Client: My target is the RNA 2',3'-cyclic phosphodiesterase from Algiphilus sp.: MRRPLRAAQSSAAGHDERLFFALWPDAPLRDALCRYQRHPDAGGRPIANCQLHLTLAFAGRVSPAQGQGLRDAAATVTESRFFLSLDWLDHFRATRVQWLGPRRPPDALLRLAAVLRGHCRAAGIAQPEANFQPHVTLQRQIRRPLRGAVAPALGWWVDHFVLVESGAQGRAGDYRVVSRWPLR

My starting nanobody, numbered sequentially along the chain, is: QVQLQESGGGLVQAGGSLRLSCAASGTISSFDGYGWYRQAPGKEREFVATITSDGDTDYADSVKGRFTISRDNAKNTVYLQMNSLKPEDTAVYYCAVERLFGGSGSGLQTYWGQGTQVTVSS

The predicted pose of the binder on its target:
Amino acid sequence: MRRPLRAAQSSAAGHDERLFFALWPDAPLRDALCRYQRHPDAGGRPIANCQLHLTLAFAGRVSPAQGQGLRDAAATVTESRFFLSLDWLDHFRATRVQWLGPRRPPDALLRLAAVLRGHCRAAGIAQPEANFQPHVTLQRQIRRPLRGAVAPALGWWVDHFVLVESGAQGRAGDYRVVSRWPLR
Amino acid sequence: QVQLQESGGGLVQAGGSLRLSCAASGTISSFDGYGWYRQAPGKEREFVATITSDGDTDYADSVKGRFTISRDNAKNTVYLQMNSLKPEDTAVYYCAVERLFGGSGSGLQTYWGQGTQVTVSS
């Protein structure tokens, strides 16, 4: 009989979480992305359908207080809705990741990511200086990187963003949307 | 956080050789990939070579057959052996690390060194 487990289940988030902010495709878009995973064939290992997403800001392991701070800050976001065209296939060379994304990210997307990265910093979560390339990972361990325009492009009407928890330690790719906020 | 320190740049005559080193310190991940990039005056930074965590390499067409990237995991160091150098190879050479988060590539961060000057005279 596990009484400590019952007590932990009654708490909001009684443990450290592994979190990131993302755009989360709906079912029709997720199905369309899944088709792009297979055609083109970059010779890699496809990402599971349930893992397809566009990361806005990565928080990593956070304390319950940090996790609540991120949720409180996300509720203050007033960034506008926007249209996102996934029109460019490219890769990351040193990590062998094939992705689909906007060749020229809309300013609204860049502003949203910047705001969320700022909230991570304010919550005490380091954010390294790095160029932000918005992307949806399609395959890992690719052998034949592919680059070019995609026709037809996949349209994404972006009207909300999410907070996602990575699963328990050792269960990579087990993502769970834990919170959601509308854009204006 | 990863810190990168390049060394081995300098002035060399055309046809000569240089070996660049990039020492990585701080928090090292076994999934990190490394690369060399270069930027000539008035040009955009361009890809030179990459090496994955499991040792696979890739090269820009302009350097294939002349440059070799390698890594020494015990020293957390990446090398670029540059042979048959040409004046067109003159640039600041940058070491970079790509780090993926979430295992599936849900987040990418790139860390850059300060760069080392390579000058090839004719």
């Amino acid at each position: 009989m596990r009484r400590p487990l019952r007590a932990a289940q009654s708490s909001a988030a009684g443990h450290d979480e592994r979190l990131f902010f993302a755009l989360w495709p709906d079912a029709p878009l997720r199905d369309a992305l899944c088709r792009y995973q297979r055609h083109p064939d970059a010779g890699g290992r496809p990402i599971a359908n349930c893992q397809l997403h566009l990361t806005l800001a990565f928080a990593g392991r956070v304390s319950p207080a940090q996790g609540q701070g991120l949720r409180d800050a996300a509720a203050t976001v007033t960034e506008s809705r926007f249209f996102l065209s996934l029109d460019w296939l490219d890769h990351f060379r040193a990590t062998r990741v094939q992705w689909l994304g906007p060749r020229r990210p809309p300013d609204a997307l860049l502003r949203l990511a910047a705001v969320l990265r700022g909230h991570c910093r304010a919550a005490g979560i380091a954010q390294p200086e790095a160029n932000f390339q918005p992307h949806v990972t399609l395959q890992r361990q690719i052998r034949r990187p592919l680059r070019g325009a995609v026709a037809p492009a996949l349209g994404w009407w972006v009207d909300h963003f999410v907070l996602v928890e990575s699963g328990a330690q050792g269960r990579a790719g087990d993502y769970r949307v834990v919170s959601r906020w509308p854009l204006r | 956080q990863v810190q990168l320190q390049e060394s081995g740049g300098g002035l060399v005559q055309a046809g000569g050789s240089l070996r660049l080193s990039c020492a990585a310190s701080g928090t090292i991940s076994s999934f990190d990939g490394y690369g060399w990039y270069r930027q000539a005056p008035g040009k955009e930074r361009e890809f030179v070579a990459t090496i994955t965590s499991d040792g696979d390499t890739d090269y820009a067409d302009s350097v294939k057959g002349r440059f070799t990237i390698s890594r020494d995991n015990a020293k957390n160091t990446v090398y670029l052996q540059m042979n048959s150098l040409k004046p067109e190879d003159t640039a600041v050479y940058y070491c970079a690390v790509e780090r993926l988060f979430g295992g599936s590539g849900s987040g990418l961060q790139t860390y850059w060194g300060q760069g080392t000057q390579v000058t090839v005279s004719s």

How does it sit?

Consultant: All structures and binding effects here are computed, not measured, and may be mistaken. The binder's framework residue F47 and CDR2 meet the target's R93–R96 stretch, where binder D58 and D56 form salt bridges with R93 and R96 respectively. In CDR3, E98 hydrogen-bonds to target A94 and T95. The rest of that loop lies against target residues including H53, F58, F92 and P128, with backbone hydrogen bonds to T55, T137 and R140.

Client: What does the edit Y34V do to binding?

Consultant: Predicted binding falls sharply, and the candidate has no reliable placement. This CDR1 tyrosine only grazes target A94, so its contacts explain little. Its ring may support the binder's own loops in a way that valine cannot.

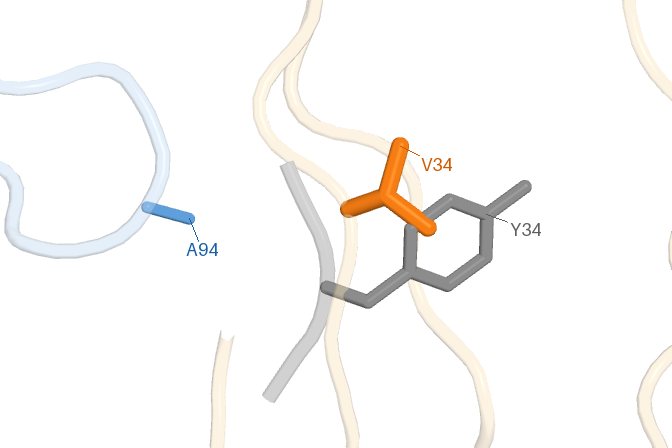
Y34V beside target A94, with the old side chain gray, the new one orange and target residues blue. Dashes in these pictures mark polar contacts in a single prediction; some don't hold up in repeat predictions, and the text doesn't count them.

Client: Is binding worse or better with D56W/G107N?

Consultant: Far worse in the prediction, with no dependable pose. Tryptophan removes the CDR2 charge that pairs with target R96, while asparagine adds bulk where a CDR3 glycine skims target T55. Either could be responsible.

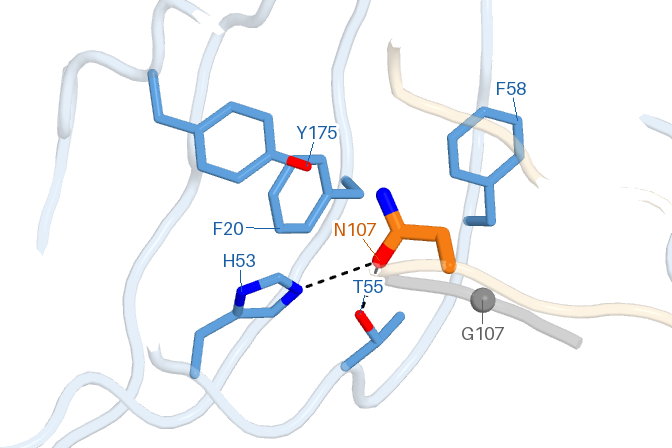
G107N with target F20, H53, T55, F58 and Y175.

Client: Is L100P a neutral change?

Consultant: No, it is predicted to be highly detrimental, leaving the binding mode uncertain. This CDR3 leucine rests against target V97. Proline shortens that reach and restricts the backbone, which may distort the loop.

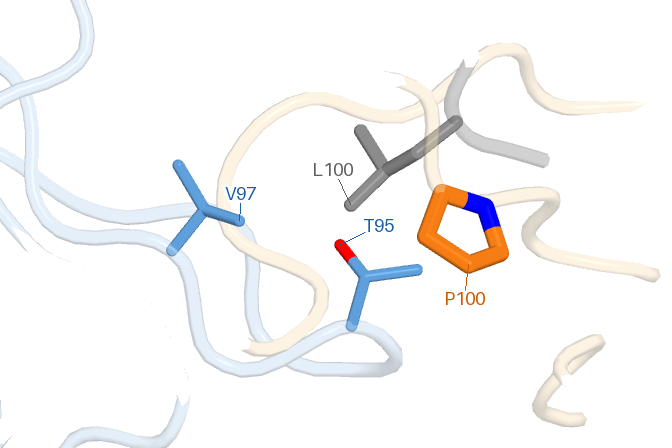
L100P laid onto the earlier design's pose, with target T95 and V97.

Client: Summarise the effect of G107A/Q109S.

Consultant: Enhanced predicted binding, so this becomes the current lead. In CDR3, alanine extends the glycine's faint contact with target T55 to F58 and H135. Serine trades glutamine's packing against target P128 for light contact with P128 and A130. Binder T50 and the D56 backbone gain hydrogen bonds to target R96, while binder Y111 leaves P128. Alanine may steady the loop, but the two edits cannot be credited separately.

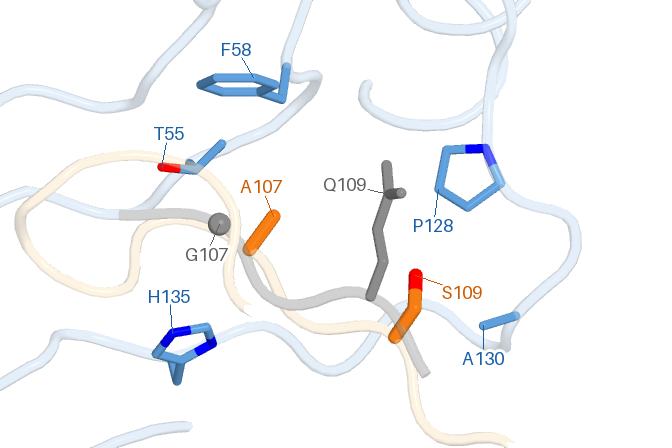
G107A/Q109S with target T55, F58, P128, A130 and H135.

Client: Does D58A/L108S bind worse or better?

Consultant: Much worse, as modelled, and no trustworthy pose emerges. Alanine cannot keep CDR2's salt bridge to target R93, and serine offers little to replace CDR3's hydrophobic contact with target F92. Either loss could matter.

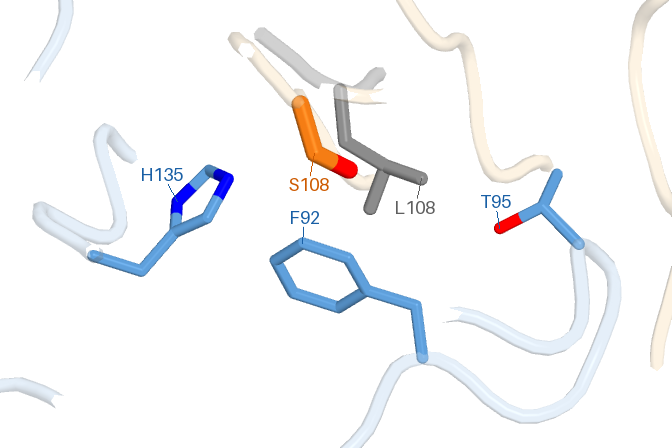
L108S with target F92, T95 and H135.

Client: Is A107P/L108F neutral for binding?

Consultant: No, the computed loss is large. Proline does press against target T55 and F58, and phenylalanine reaches H135 as well as F92. However, binder T50 and the D56 backbone lose their hydrogen bonds to target R96, and binder S104 loses one to target Y175. A stiffer, bulkier loop may gain local contact at the expense of the wider fit.

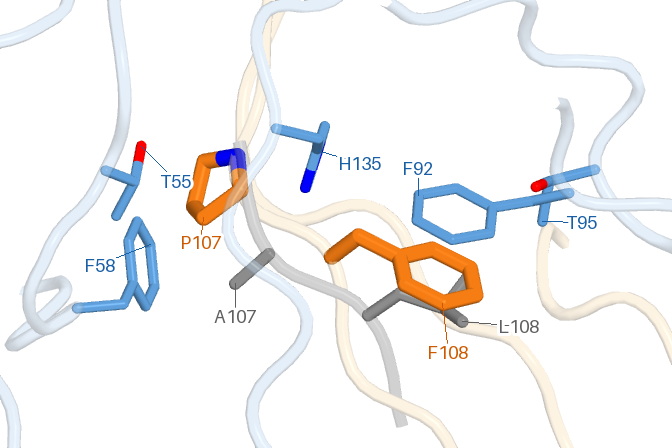
A107P/L108F with target T55, F58, F92, T95 and H135.

Client: What is the consequence of L108I?

Consultant: Predicted binding improves, and this candidate is now the current lead. Isoleucine keeps leucine's contact with target F92 and adds V97, which binder L100 gives up. Binder A107 settles against target T55, and binder Q1 meets target E129. The side chain is the same size but branches nearer the backbone, which seems to suit this hydrophobic patch.

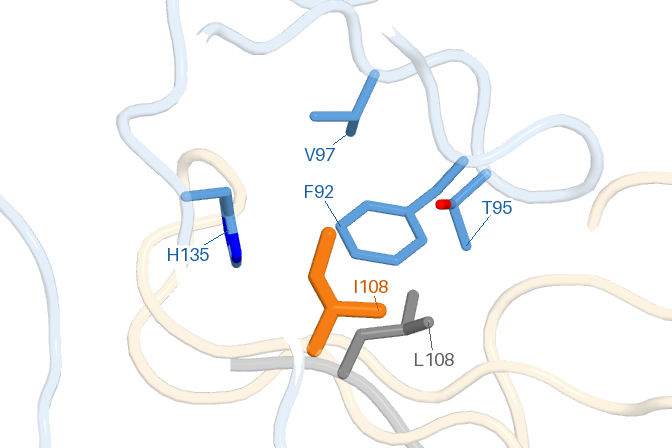
L108I with target F92, T95, V97 and H135.

Client: Worse or better with T50R/Y111E?

Consultant: Far worse by prediction, with the placement unresolved. T50 in CDR2 lies against target R93 and A94 and hydrogen-bonds to R96, so arginine could bring crowding and charge repulsion. Glutamate also replaces the CDR3 ring that contacts target A130. Their effects are not separated.

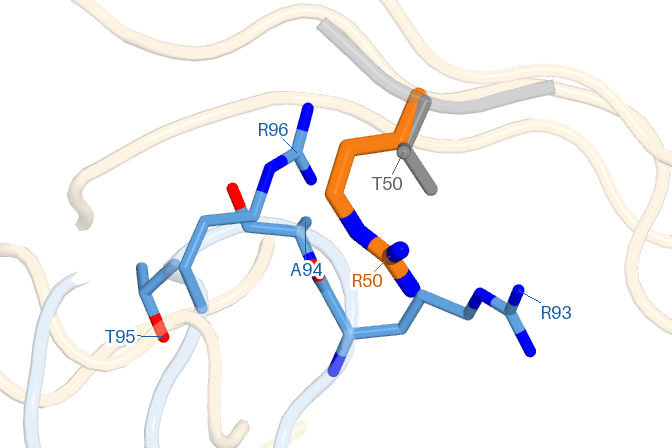
T50R laid onto the earlier design's pose, with target R93, A94, T95 and R96.

Client: Does G102F/S106R leave binding unchanged?

Consultant: No, modelled binding drops steeply, and no convincing complex forms. G102 brushes target F58, while S106 nestles against target H53 and bonds to T55 through its backbone. Both CDR3 edits add considerable bulk. Arginine may not fit the serine's site, though the phenylalanine could also contribute.

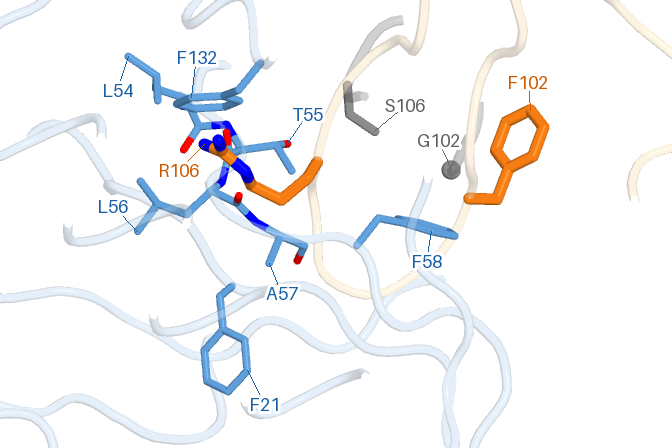
G102F/S106R laid onto the earlier design's pose, with target residues including F21, T55, F58 and F132.

Client: How would you sum up T52I/I108L?

Consultant: Greatly reduced predicted binding, without a reliable pose. I108L swaps the isoleucine against target F92 and V97 back to leucine. That restores the previous lead apart from T52I, which points to T52I for the lost pose. This CDR2 threonine lies against target R96, where a larger, wholly nonpolar side chain probably fits poorly.

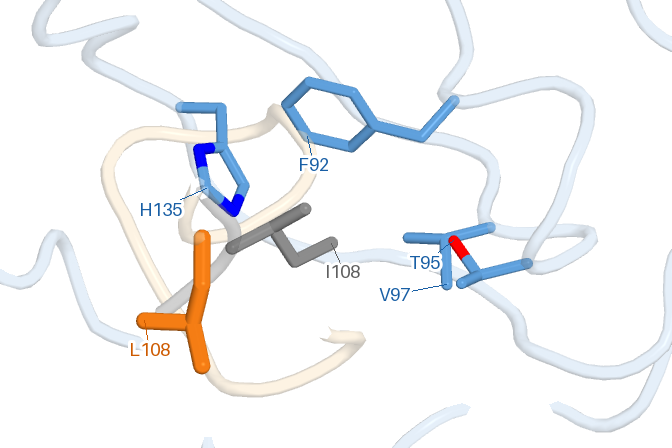
I108L laid onto the earlier design's pose, with target F92, T95, V97 and H135.

Client: Is T50Y worse or better?

Consultant: Much worse in the prediction, and its position on the target is uncertain. Tyrosine retains a hydroxyl but carries it at the end of a large ring. It probably cannot reproduce threonine's close fit against target R93 and A94 or its hydrogen bond to R96. Like arginine, it may simply be too big here.

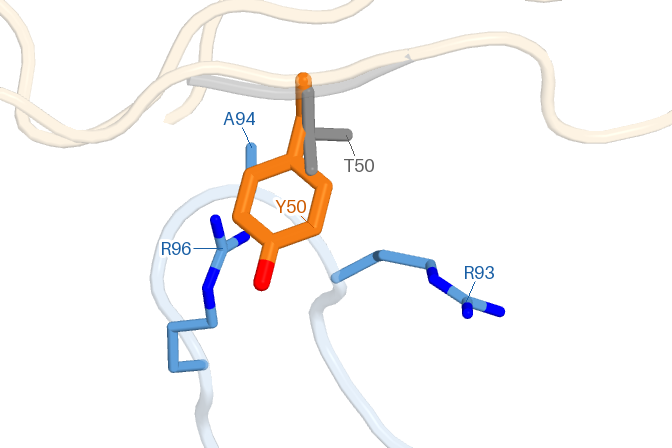
T50Y laid onto the earlier design's pose, with target R93, A94 and R96.

Client: Is F101Y/G102H neutral?

Consultant: No, it is predicted to be beneficial and becomes the current lead. In CDR3, tyrosine keeps phenylalanine's contact with target F58 and adds P128, while histidine lies against F58 where glycine only grazed it. Binder S106 gains hydrogen bonds to target H53 and T55, and the binder's G103 backbone regains its bond to target R140. Binder L100 loses contact with target T95. Two rings around F58 may help seat the loop, though neither edit is isolated.

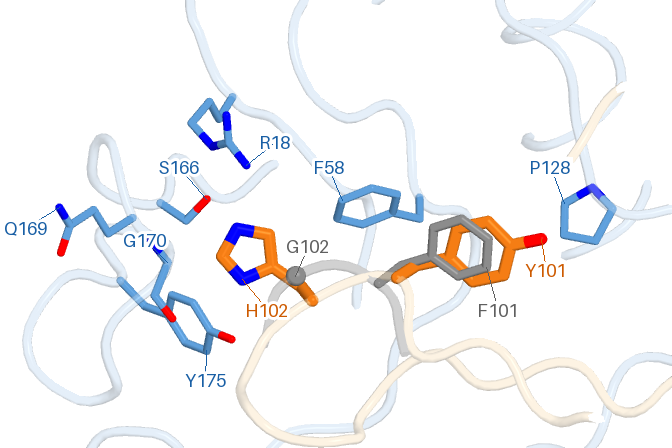
F101Y/G102H with target residues including F58, P128, S166 and Y175.

Client: What happens to binding with T52S/S104E?

Consultant: Predicted binding is reduced. Serine at 52 still contacts target R96. In CDR3, glutamate exchanges S104's hydrogen bond to target Y175 for a salt bridge with R45 and contact with Q51. Despite some other gains, binder T50 and the D56 backbone lose their hydrogen bonds to R96, and binder Q1 leaves target E129. The new salt bridge apparently fails to offset the losses, which could stem from either edit.

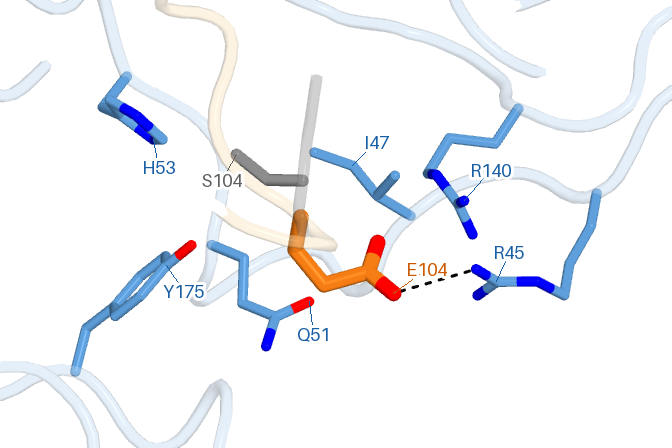
S104E with target R45, I47, Q51, H53, R140 and Y175.

Client: Does L100R make binding worse or better?

Consultant: Far worse, as computed, with no dependable placement. In the current lead, L100 makes only slight contact with target R140. Arginine would put another positive charge nearby, so repulsion is plausible.

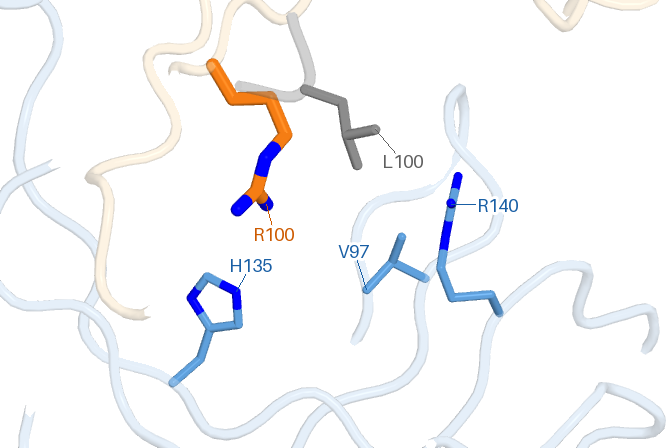
L100R laid onto the earlier design's pose, with target V97, H135 and R140.

Client: Would L100F be a neutral change?

Consultant: No, it is predicted to be detrimental, though less so than arginine. Where leucine skims target R140, phenylalanine leans against T95 and V97. Meanwhile, binder G103 loses its backbone bond to R140, and binder S106 loses a hydrogen bond to target T55. Together with the proline and arginine results, this suggests that leucine helps maintain the loop's shape despite its sparse contacts.

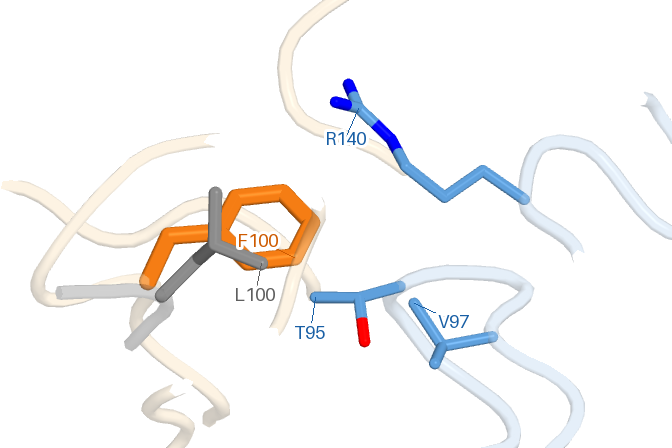
L100F with target T95, V97 and R140.

Client: Which design is best overall?

Consultant: The one carrying G107A/Q109S, L108I and F101Y/G102H. It is predicted to bind far better than the start, with a confidently modelled interface. Its sequence is: QVQLQESGGGLVQAGGSLRLSCAASGTISSFDGYGWYRQAPGKEREFVATITSDGDTDYADSVKGRFTISRDNAKNTVYLQMNSLKPEDTAVYYCAVERLYHGSGSAISTYWGQGTQVTVSS

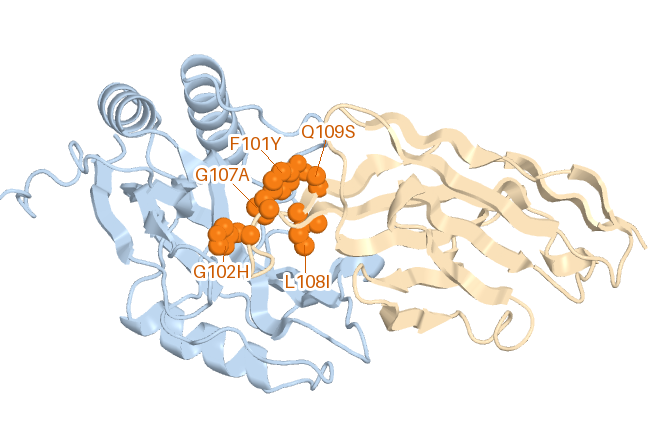
The final complex, with the target pale blue, the binder pale orange and side chains that differ from the start as orange spheres.

Client: What does this target want from a binder?

Consultant: Along the target's R93–R96 stretch, the predictions favor compact threonines at binder positions 50 and 52, aspartates at 56 and 58 to pair with the arginines, and E98 to hydrogen-bond with A94 and T95.

Further along CDR3, they favor tyrosine and histidine at 101 and 102 against target F58, and isoleucine at 108 against target F92 and V97. Small residues at 103–107 lie close to the target and supply hydrogen bonds to its H53, T55, H135, T137, R140 and Y175. Alanine at 107 and serine at 109 are supported only as a pair.

The predictions argue against bulky side chains at 50 and 52, and against replacing binder Y34 or L100 just because they make little contact. They also discourage adding packing or a salt bridge at the cost of existing hydrogen bonds.